Designing a minibinder against ComK

A lone arginine, set in a loop, is the only charged residue in the patch of Bacillus competence protein ComK that concerns us. Its neighbours, mostly on strands, include several phenylalanines, leucines and prolines. What should a binder offer such a surface?

The target, which may be one domain of the protein, is: MKQCYINEKTLMLVPLSQRNSEVFTLIVNKDQFVIDENKPTDVIKNSMYYHKASKGIEFSSIGILGRNRVPLLCVNHELDIFLFPIPIGFPESDSFIWVSKMHLSSVQTSNSNMSVIYFKESPPFLFPSSNKVVKKVSGINRFIRKLLLCK

We start from this 83-residue, largely helical minibinder: KILAKMPFDGDDPDASKAAKKALKKVKKHADKIEDGELDAKDAKKLLKAVKKVLFKEASKLTANNISVLVTGMANLKLILANN

Backbone model:
Amino acid sequence: MKQCYINEKTLMLVPLSQRNSEVFTLIVNKDQFVIDENKPTDVIKNSMYYHKASKGIEFSSIGILGRNRVPLLCVNHELDIFLFPIPIGFPESDSFIWVSKMHLSSVQTSNSNMSVIYFKESPPFLFPSSNKVVKKVSGINRFIRKLLLCK
Amino acid sequence: KILAKMPFDGDDPDASKAAKKALKKVKKHADKIEDGELDAKDAKKLLKAVKKVLFKEASKLTANNISVLVTGMANLKLILANN
């Protein structure tokens, strides 16, 4: 089985829960969608290794959902490939969507239970979210704007 | 109510019959899925169909169709978790 590594076209990683607590990844690229039989954090780690990333995890000084720090995973600094988690209301243990800093435009609330993820060059994606996420959407957007301004 | 309004490509020639059927069912029942009112038996059947399509055919689906199926899957899983 060939590995599908995160690259400059990757928009996000979506967890796909299986039986027996296994979690696969839907890798959403601009031009294709691929299933990887590893969980999102393992896809990121494998991609960091492939890209020879020397620094795996950074933390933002701006919090999301009342947290002081949000992990920012560097896959390739020179290509500006960074992923960070956005919480979703999935009942699975690995409930974060990991979103590309480079491609993200904004995250908006469409109603009390849904979040919409806008990309620069892709149609939007809708995910269920808790009331906690909805209340913090403005904080998420401030975080995204700071990340996009600060390299 | 967002799921019913989401664009989808129901007549995409690259989508299999199973994918088209799953997409149409998600859109047909969109309000019940989003509101959590779809019957658990129907939700279980539809979830199985949606997961099979995503696992077997994701690379052949348009972004619109993926978004509909992923949104549907998330809400169907929530329905089953609450029952």

Every structure and every effect on binding here is computed, and none is measured. We compare each mutant with the baseline, meaning the best design so far, and substitutions are always in the binder. The starting design has no reliable placement on ComK, so we cannot say what its residues touch.

1. Take E34M in the binder's first helix together with A63D in its third, two positions without known partners. Is this mutant a better binder than the baseline? No, it is predicted to be a poorer one. It trades a negative charge for a hydrophobic chain at one position and adds a negative charge at the other. Its placement stays uncertain, and we cannot divide the blame.

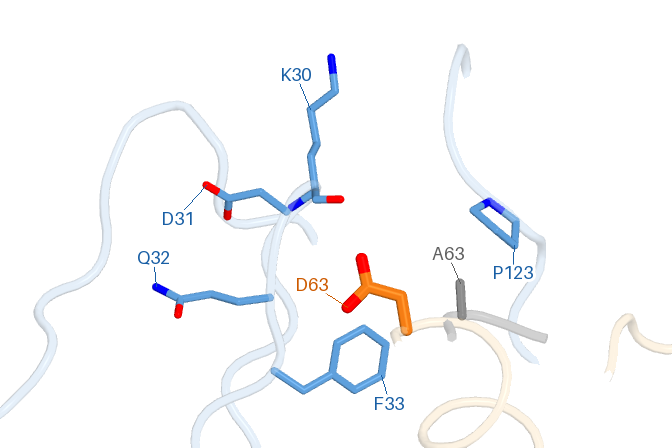
A63D is shown near target K30, D31, Q32, F33 and P123, with the old side chain gray, the new one orange and the target's residues blue. Throughout, dashed lines are the polar contacts of just the one model drawn; a bond that most other predictions lack is treated as absent in the text.

2. M73K puts a positive charge in place of a methionine in the third helix, again with no established contacts. Does it make the binder weaker? Yes, the prediction is weaker binding. Lysine is costlier to bury than methionine, which may matter, but this mutant has no dependable position on the target either.

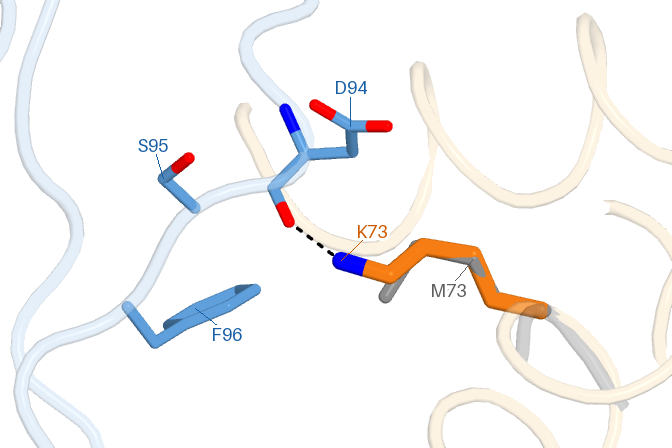
M73K is shown with target D94, S95 and F96, the old binder laid onto the new pose.

3. S67L replaces a small polar residue of the third helix, whose partners are unknown, with a larger hydrophobic one. Does binding stay the same? No, computed binding goes down. Leucine adds bulk and cannot make serine's side-chain hydrogen bonds. Either could be responsible, and we have no trustworthy complex to decide between them.

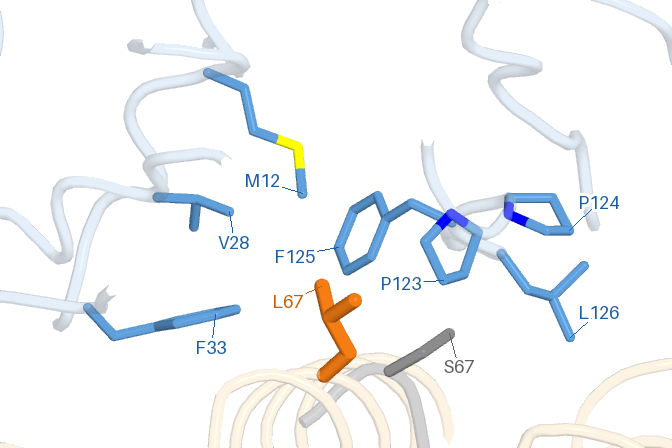
S67L is shown with target residues including F33, P123, P124, F125 and L126.

4. Now try A58Y in the second helix, where the alanine has no assigned contact. Does a large aromatic ring give us a better binder? No, a poorer one is expected. The binder still finds no clear placement, so no contact explains the decline.

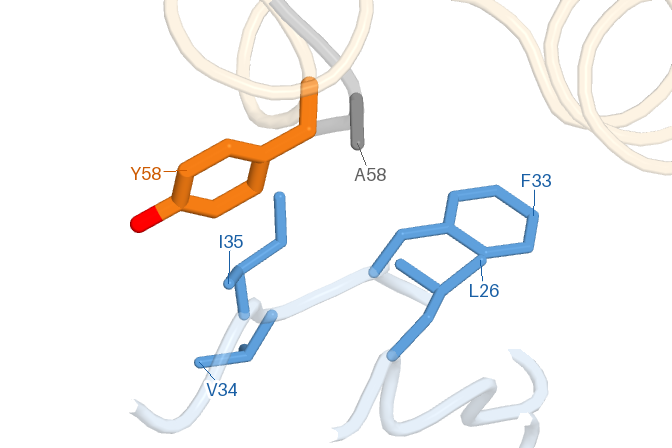
A58Y is shown with target L26, F33, V34 and I35.

5. E34R reverses the charge of the first-helix glutamate, whose surroundings remain undefined. Is binding weakened? Yes, it is predicted to weaken. This time position 34 changes alone, so the loss belongs to it, although the uncertain complex cannot tell us why.

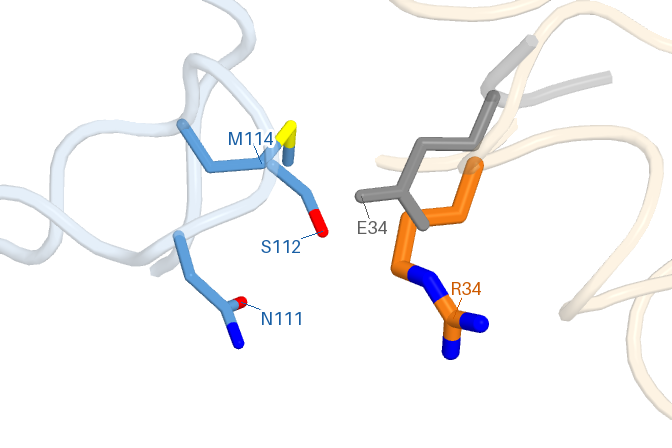
E34R is shown with target N111, S112 and M114.

6. A58G strips the methyl group from that same unplaced second-helix alanine. Does so small a substitution leave binding unchanged? No, modelled binding falls, and the arrangement is still unresolved. Glycine tends to loosen helices, which is one possibility, but in this background both a larger and a smaller residue do worse than alanine.

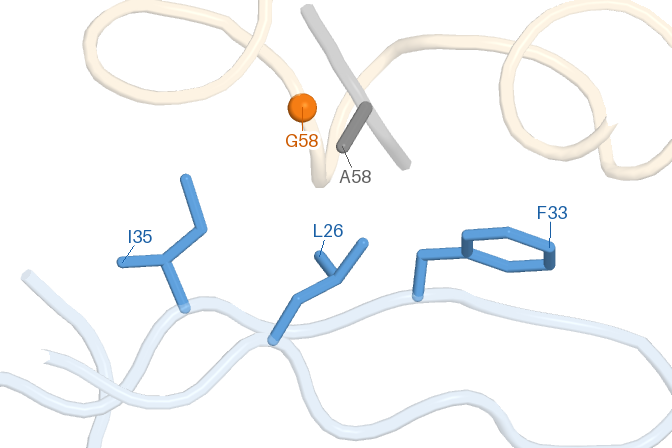
A58G is shown with target L26, F33 and I35.

7. E34D keeps the glutamate's charge and shortens it by one carbon, still with no known partner to consider. Is this the better binder? No, it is predicted to be poorer, and it too lacks a convincing placement. With both arginine and aspartate falling short, charge alone seems not to explain position 34. Glutamate's length or its comfort in a helix may count.

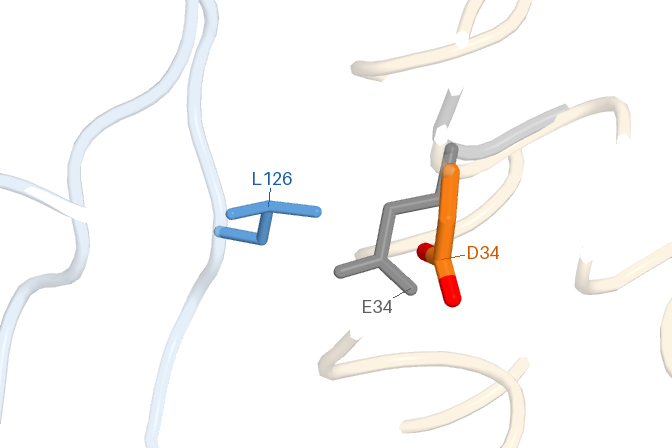
E34D is shown with target L126, the old binder laid onto the new pose.

8. Consider K20R in the first helix with A74L in the third, where neither original residue has defined contacts. Does the pair make the binder weaker? No, it is predicted to bind more strongly, and both substitutions enter the baseline. We now have a credible complex, in which the binder's L74 rests against target V14, F90, F127 and P128, while its R20 makes no lasting contact. Leucine plausibly anchors the helix in this hydrophobic cluster, though neither substitution is tested alone.

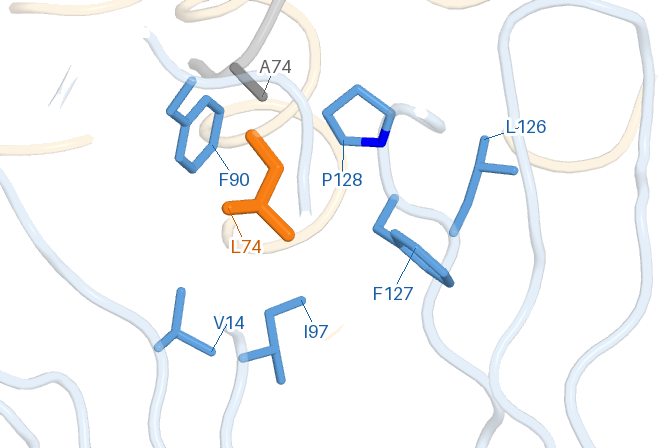
A74L is shown with target V14, F90, I97, L126, F127 and P128.

9. The binder's I66, in the third helix, lies against target F33. If I66F sets one aromatic ring beside another, is binding unaffected? No, predicted binding drops sharply, and the complex loses its definition. Phenylalanine is as hydrophobic as isoleucine but larger and flat, so the likely trouble is shape.

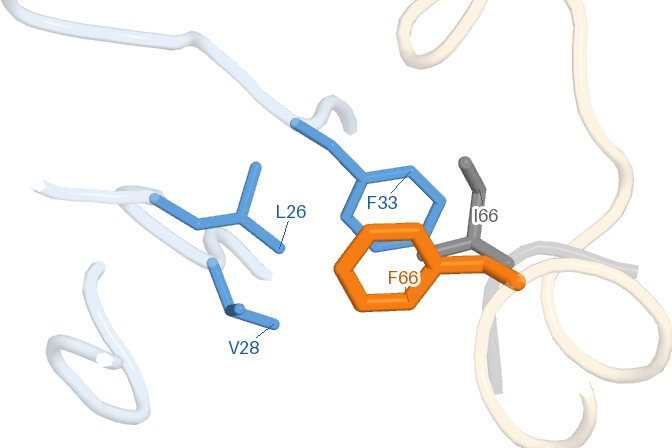
I66F is shown with target L26, V28 and F33.

10. L54, in the binder's second helix, only grazes target I35. Does L54H improve on the baseline? No, the computation makes it a poorer binder, with no reliable placement. So light a contact hardly explains that. Perhaps the more polar histidine disturbs the binder's own packing or sits badly beside a hydrophobic surface.

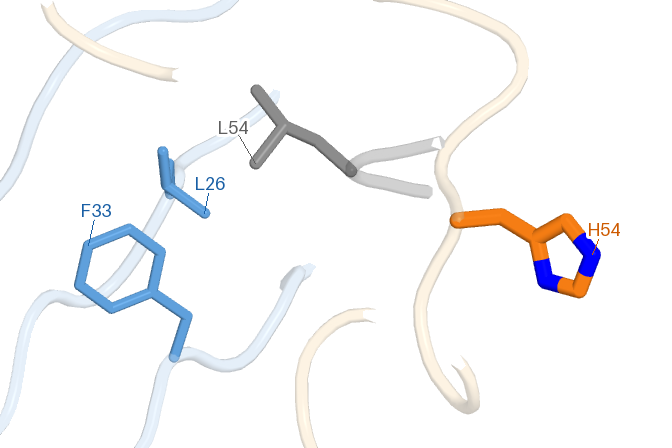
L54H is shown with target L26 and F33, the mutant laid onto the earlier design's pose.

11. L3 sits in a loop near the binder's N-terminus and just brushes target L126. Does L3F weaken binding? No, it is predicted to strengthen it, and F3 joins the baseline. The new ring also only brushes L126, so the local contact does not explain the gain. Elsewhere, the binder's A58 now meets target I35 and its S67 hydrogen-bonds to the backbone of target P124, while its L74 leaves target V14. We might infer that the whole binder settles a little differently.

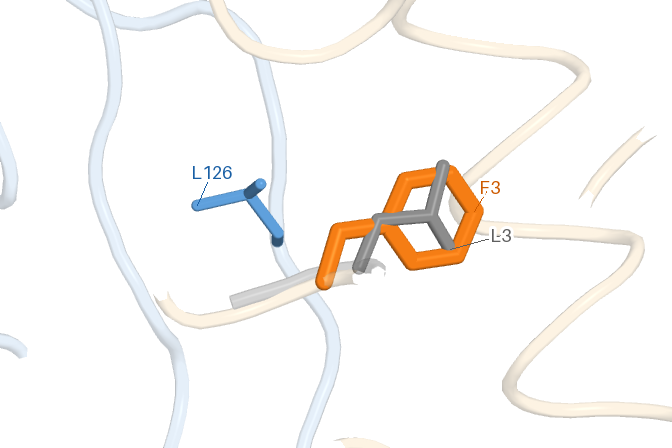
L3F is shown with target L126.

12. We return to I66F, now with F3 in place and the binder's isoleucine still against target F33. Does the substitution leave binding unchanged here? No, computed binding again falls a long way, and again no firm placement survives. The same result in two backgrounds supports the idea that this spot cannot accommodate the ring.

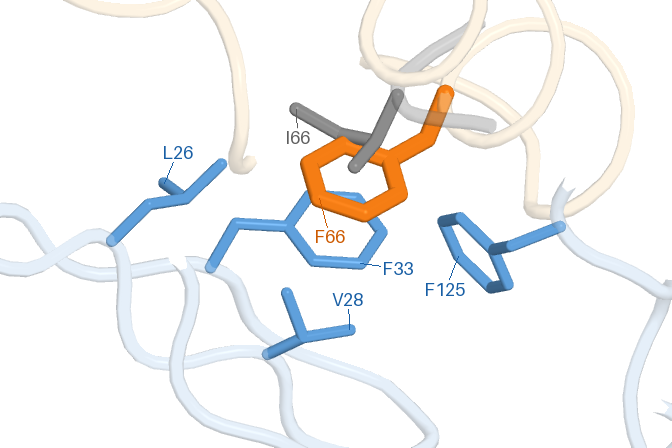
I66F is shown with target L26, V28, F33 and F125.

13. Next come F55S and N75L together. The binder's F55, in the second helix, contacts target Q18, F24 and I35. Its N75, in the third, touches target M114 and hydrogen-bonds to the backbone of L126. Is the double mutant a better binder? No, it is predicted to be poorer. S55 barely reaches target L16 and I35. L75 lies against target M114, L126 and F127 but cannot make the hydrogen bond, and the binder's L74 loses target P128. Lost packing at 55 or the lost bond at 75 could each be the cause.

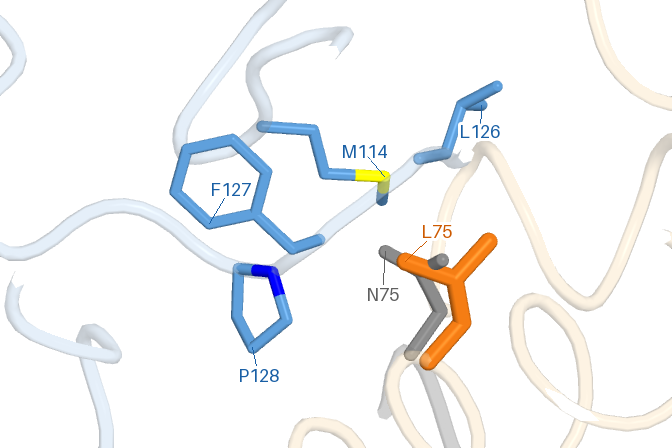
N75L is shown with target M114, L126, F127 and P128.

14. The binder's A58 now nestles against target F33 and I35. Does A58P, a proline in the second helix, make binding weaker? No, predicted binding is about the same, and we keep the baseline. P58 retains only F33. The binder's L54 and L61 gain contact with F33 as its A63 loses it, and its I66 reaches target Q32. These gains and losses may roughly cancel.

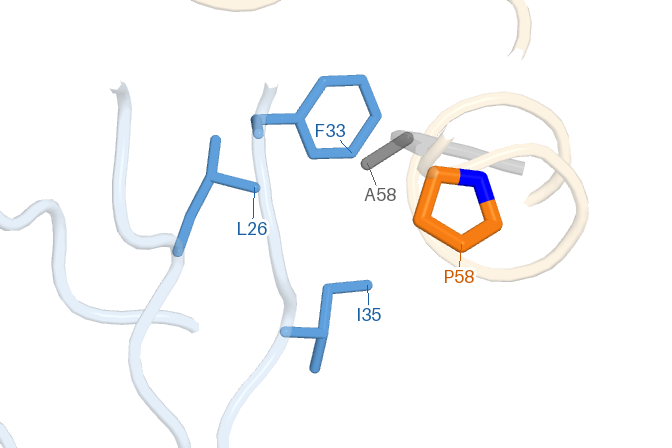
A58P is shown with target L26, F33 and I35.

15. N75D turns an amide into an acid of nearly the same shape, at the residue that touches target M114 and bonds to the L126 backbone. Is binding unchanged? No, the model predicts a large fall, and the placement becomes uncertain. Aspartate cannot donate a hydrogen bond, and it brings a charge to a hydrophobic neighbourhood. Leucine cannot donate one either, so both mutants at this position are consistent with a role for the amide.

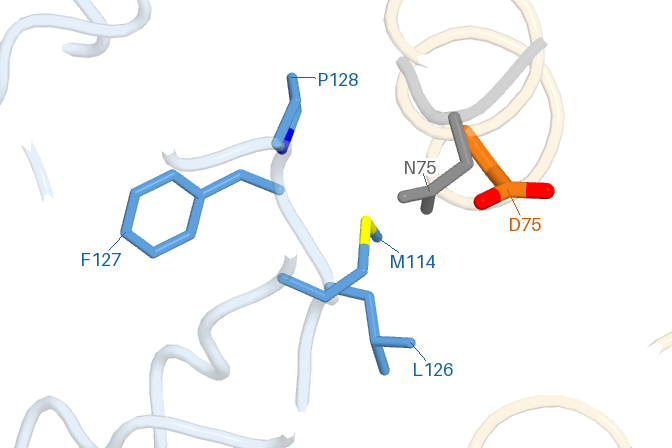
N75D is shown with target M114, L126, F127 and P128.

16. F55L shrinks the binder's ring that contacts target Q18, F24 and I35 to a branched aliphatic chain. Is this a better binder than the baseline? Yes, it is predicted to be far better, and we keep it. L55 touches only F24, but the binder's K51 gains a hydrogen bond to target S17 and its I66 reaches target F125, while its A63 leaves F33. Leucine probably lets the helices seat more favorably while preserving hydrophobic packing that serine would not supply.

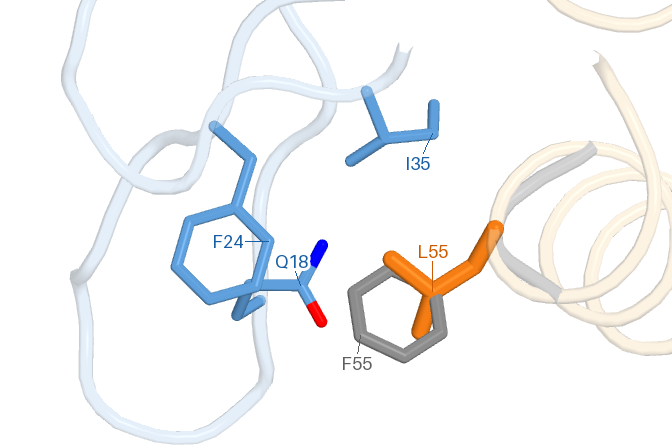
F55L is shown with target Q18, F24 and I35.

This last mutant is the best design overall. It carries L3F, K20R, F55L and A74L, has a confidently modelled interface, and is predicted to bind far better than the start: KIFAKMPFDGDDPDASKAARKALKKVKKHADKIEDGELDAKDAKKLLKAVKKVLLKEASKLTANNISVLVTGMLNLKLILANN

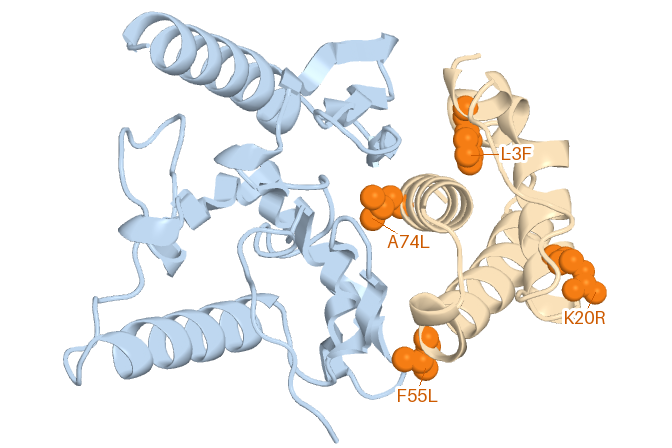
The whole final complex is shown with the target pale blue, the binder pale orange and the side chains that differ from the start as orange spheres.

So what does ComK want? The predictions favor medium-sized hydrophobic side chains along the binder's third helix. I66 meets target F33 and F125, V70 meets V14 and F125, M73 meets L16, L74 meets F127, and L78 meets F90 and P128. In the second helix they favor leucine at 55 against target F24, and a compact residue at 58 beside I35. In the binder's opening loop, I2 and M6 cover target L126, and phenylalanine is preferred to leucine at 3, apparently for an indirect reason.

Polar side chains complete the modelled fit. The binder's S67 and T71 hydrogen-bond to the target backbone at P124 and L126, and its K51 to target S17. The predictions also favor keeping the binder's E34 and N75, both against target M114, although the final model no longer shows the N75 hydrogen bond. The binder's K48 lies near the like charge of that lone target arginine, R19, a possible liability that remains untested.

The predictions argue most strongly against phenylalanine at binder position 66 and aspartate at 75. They also disfavor histidine at 54 and, on evidence from the poorly placed starting design, lysine at 73, leucine at 67, tyrosine or glycine at 58, and arginine or aspartate at 34. On this surface, a side chain that fits appears to be worth more than one that is simply large.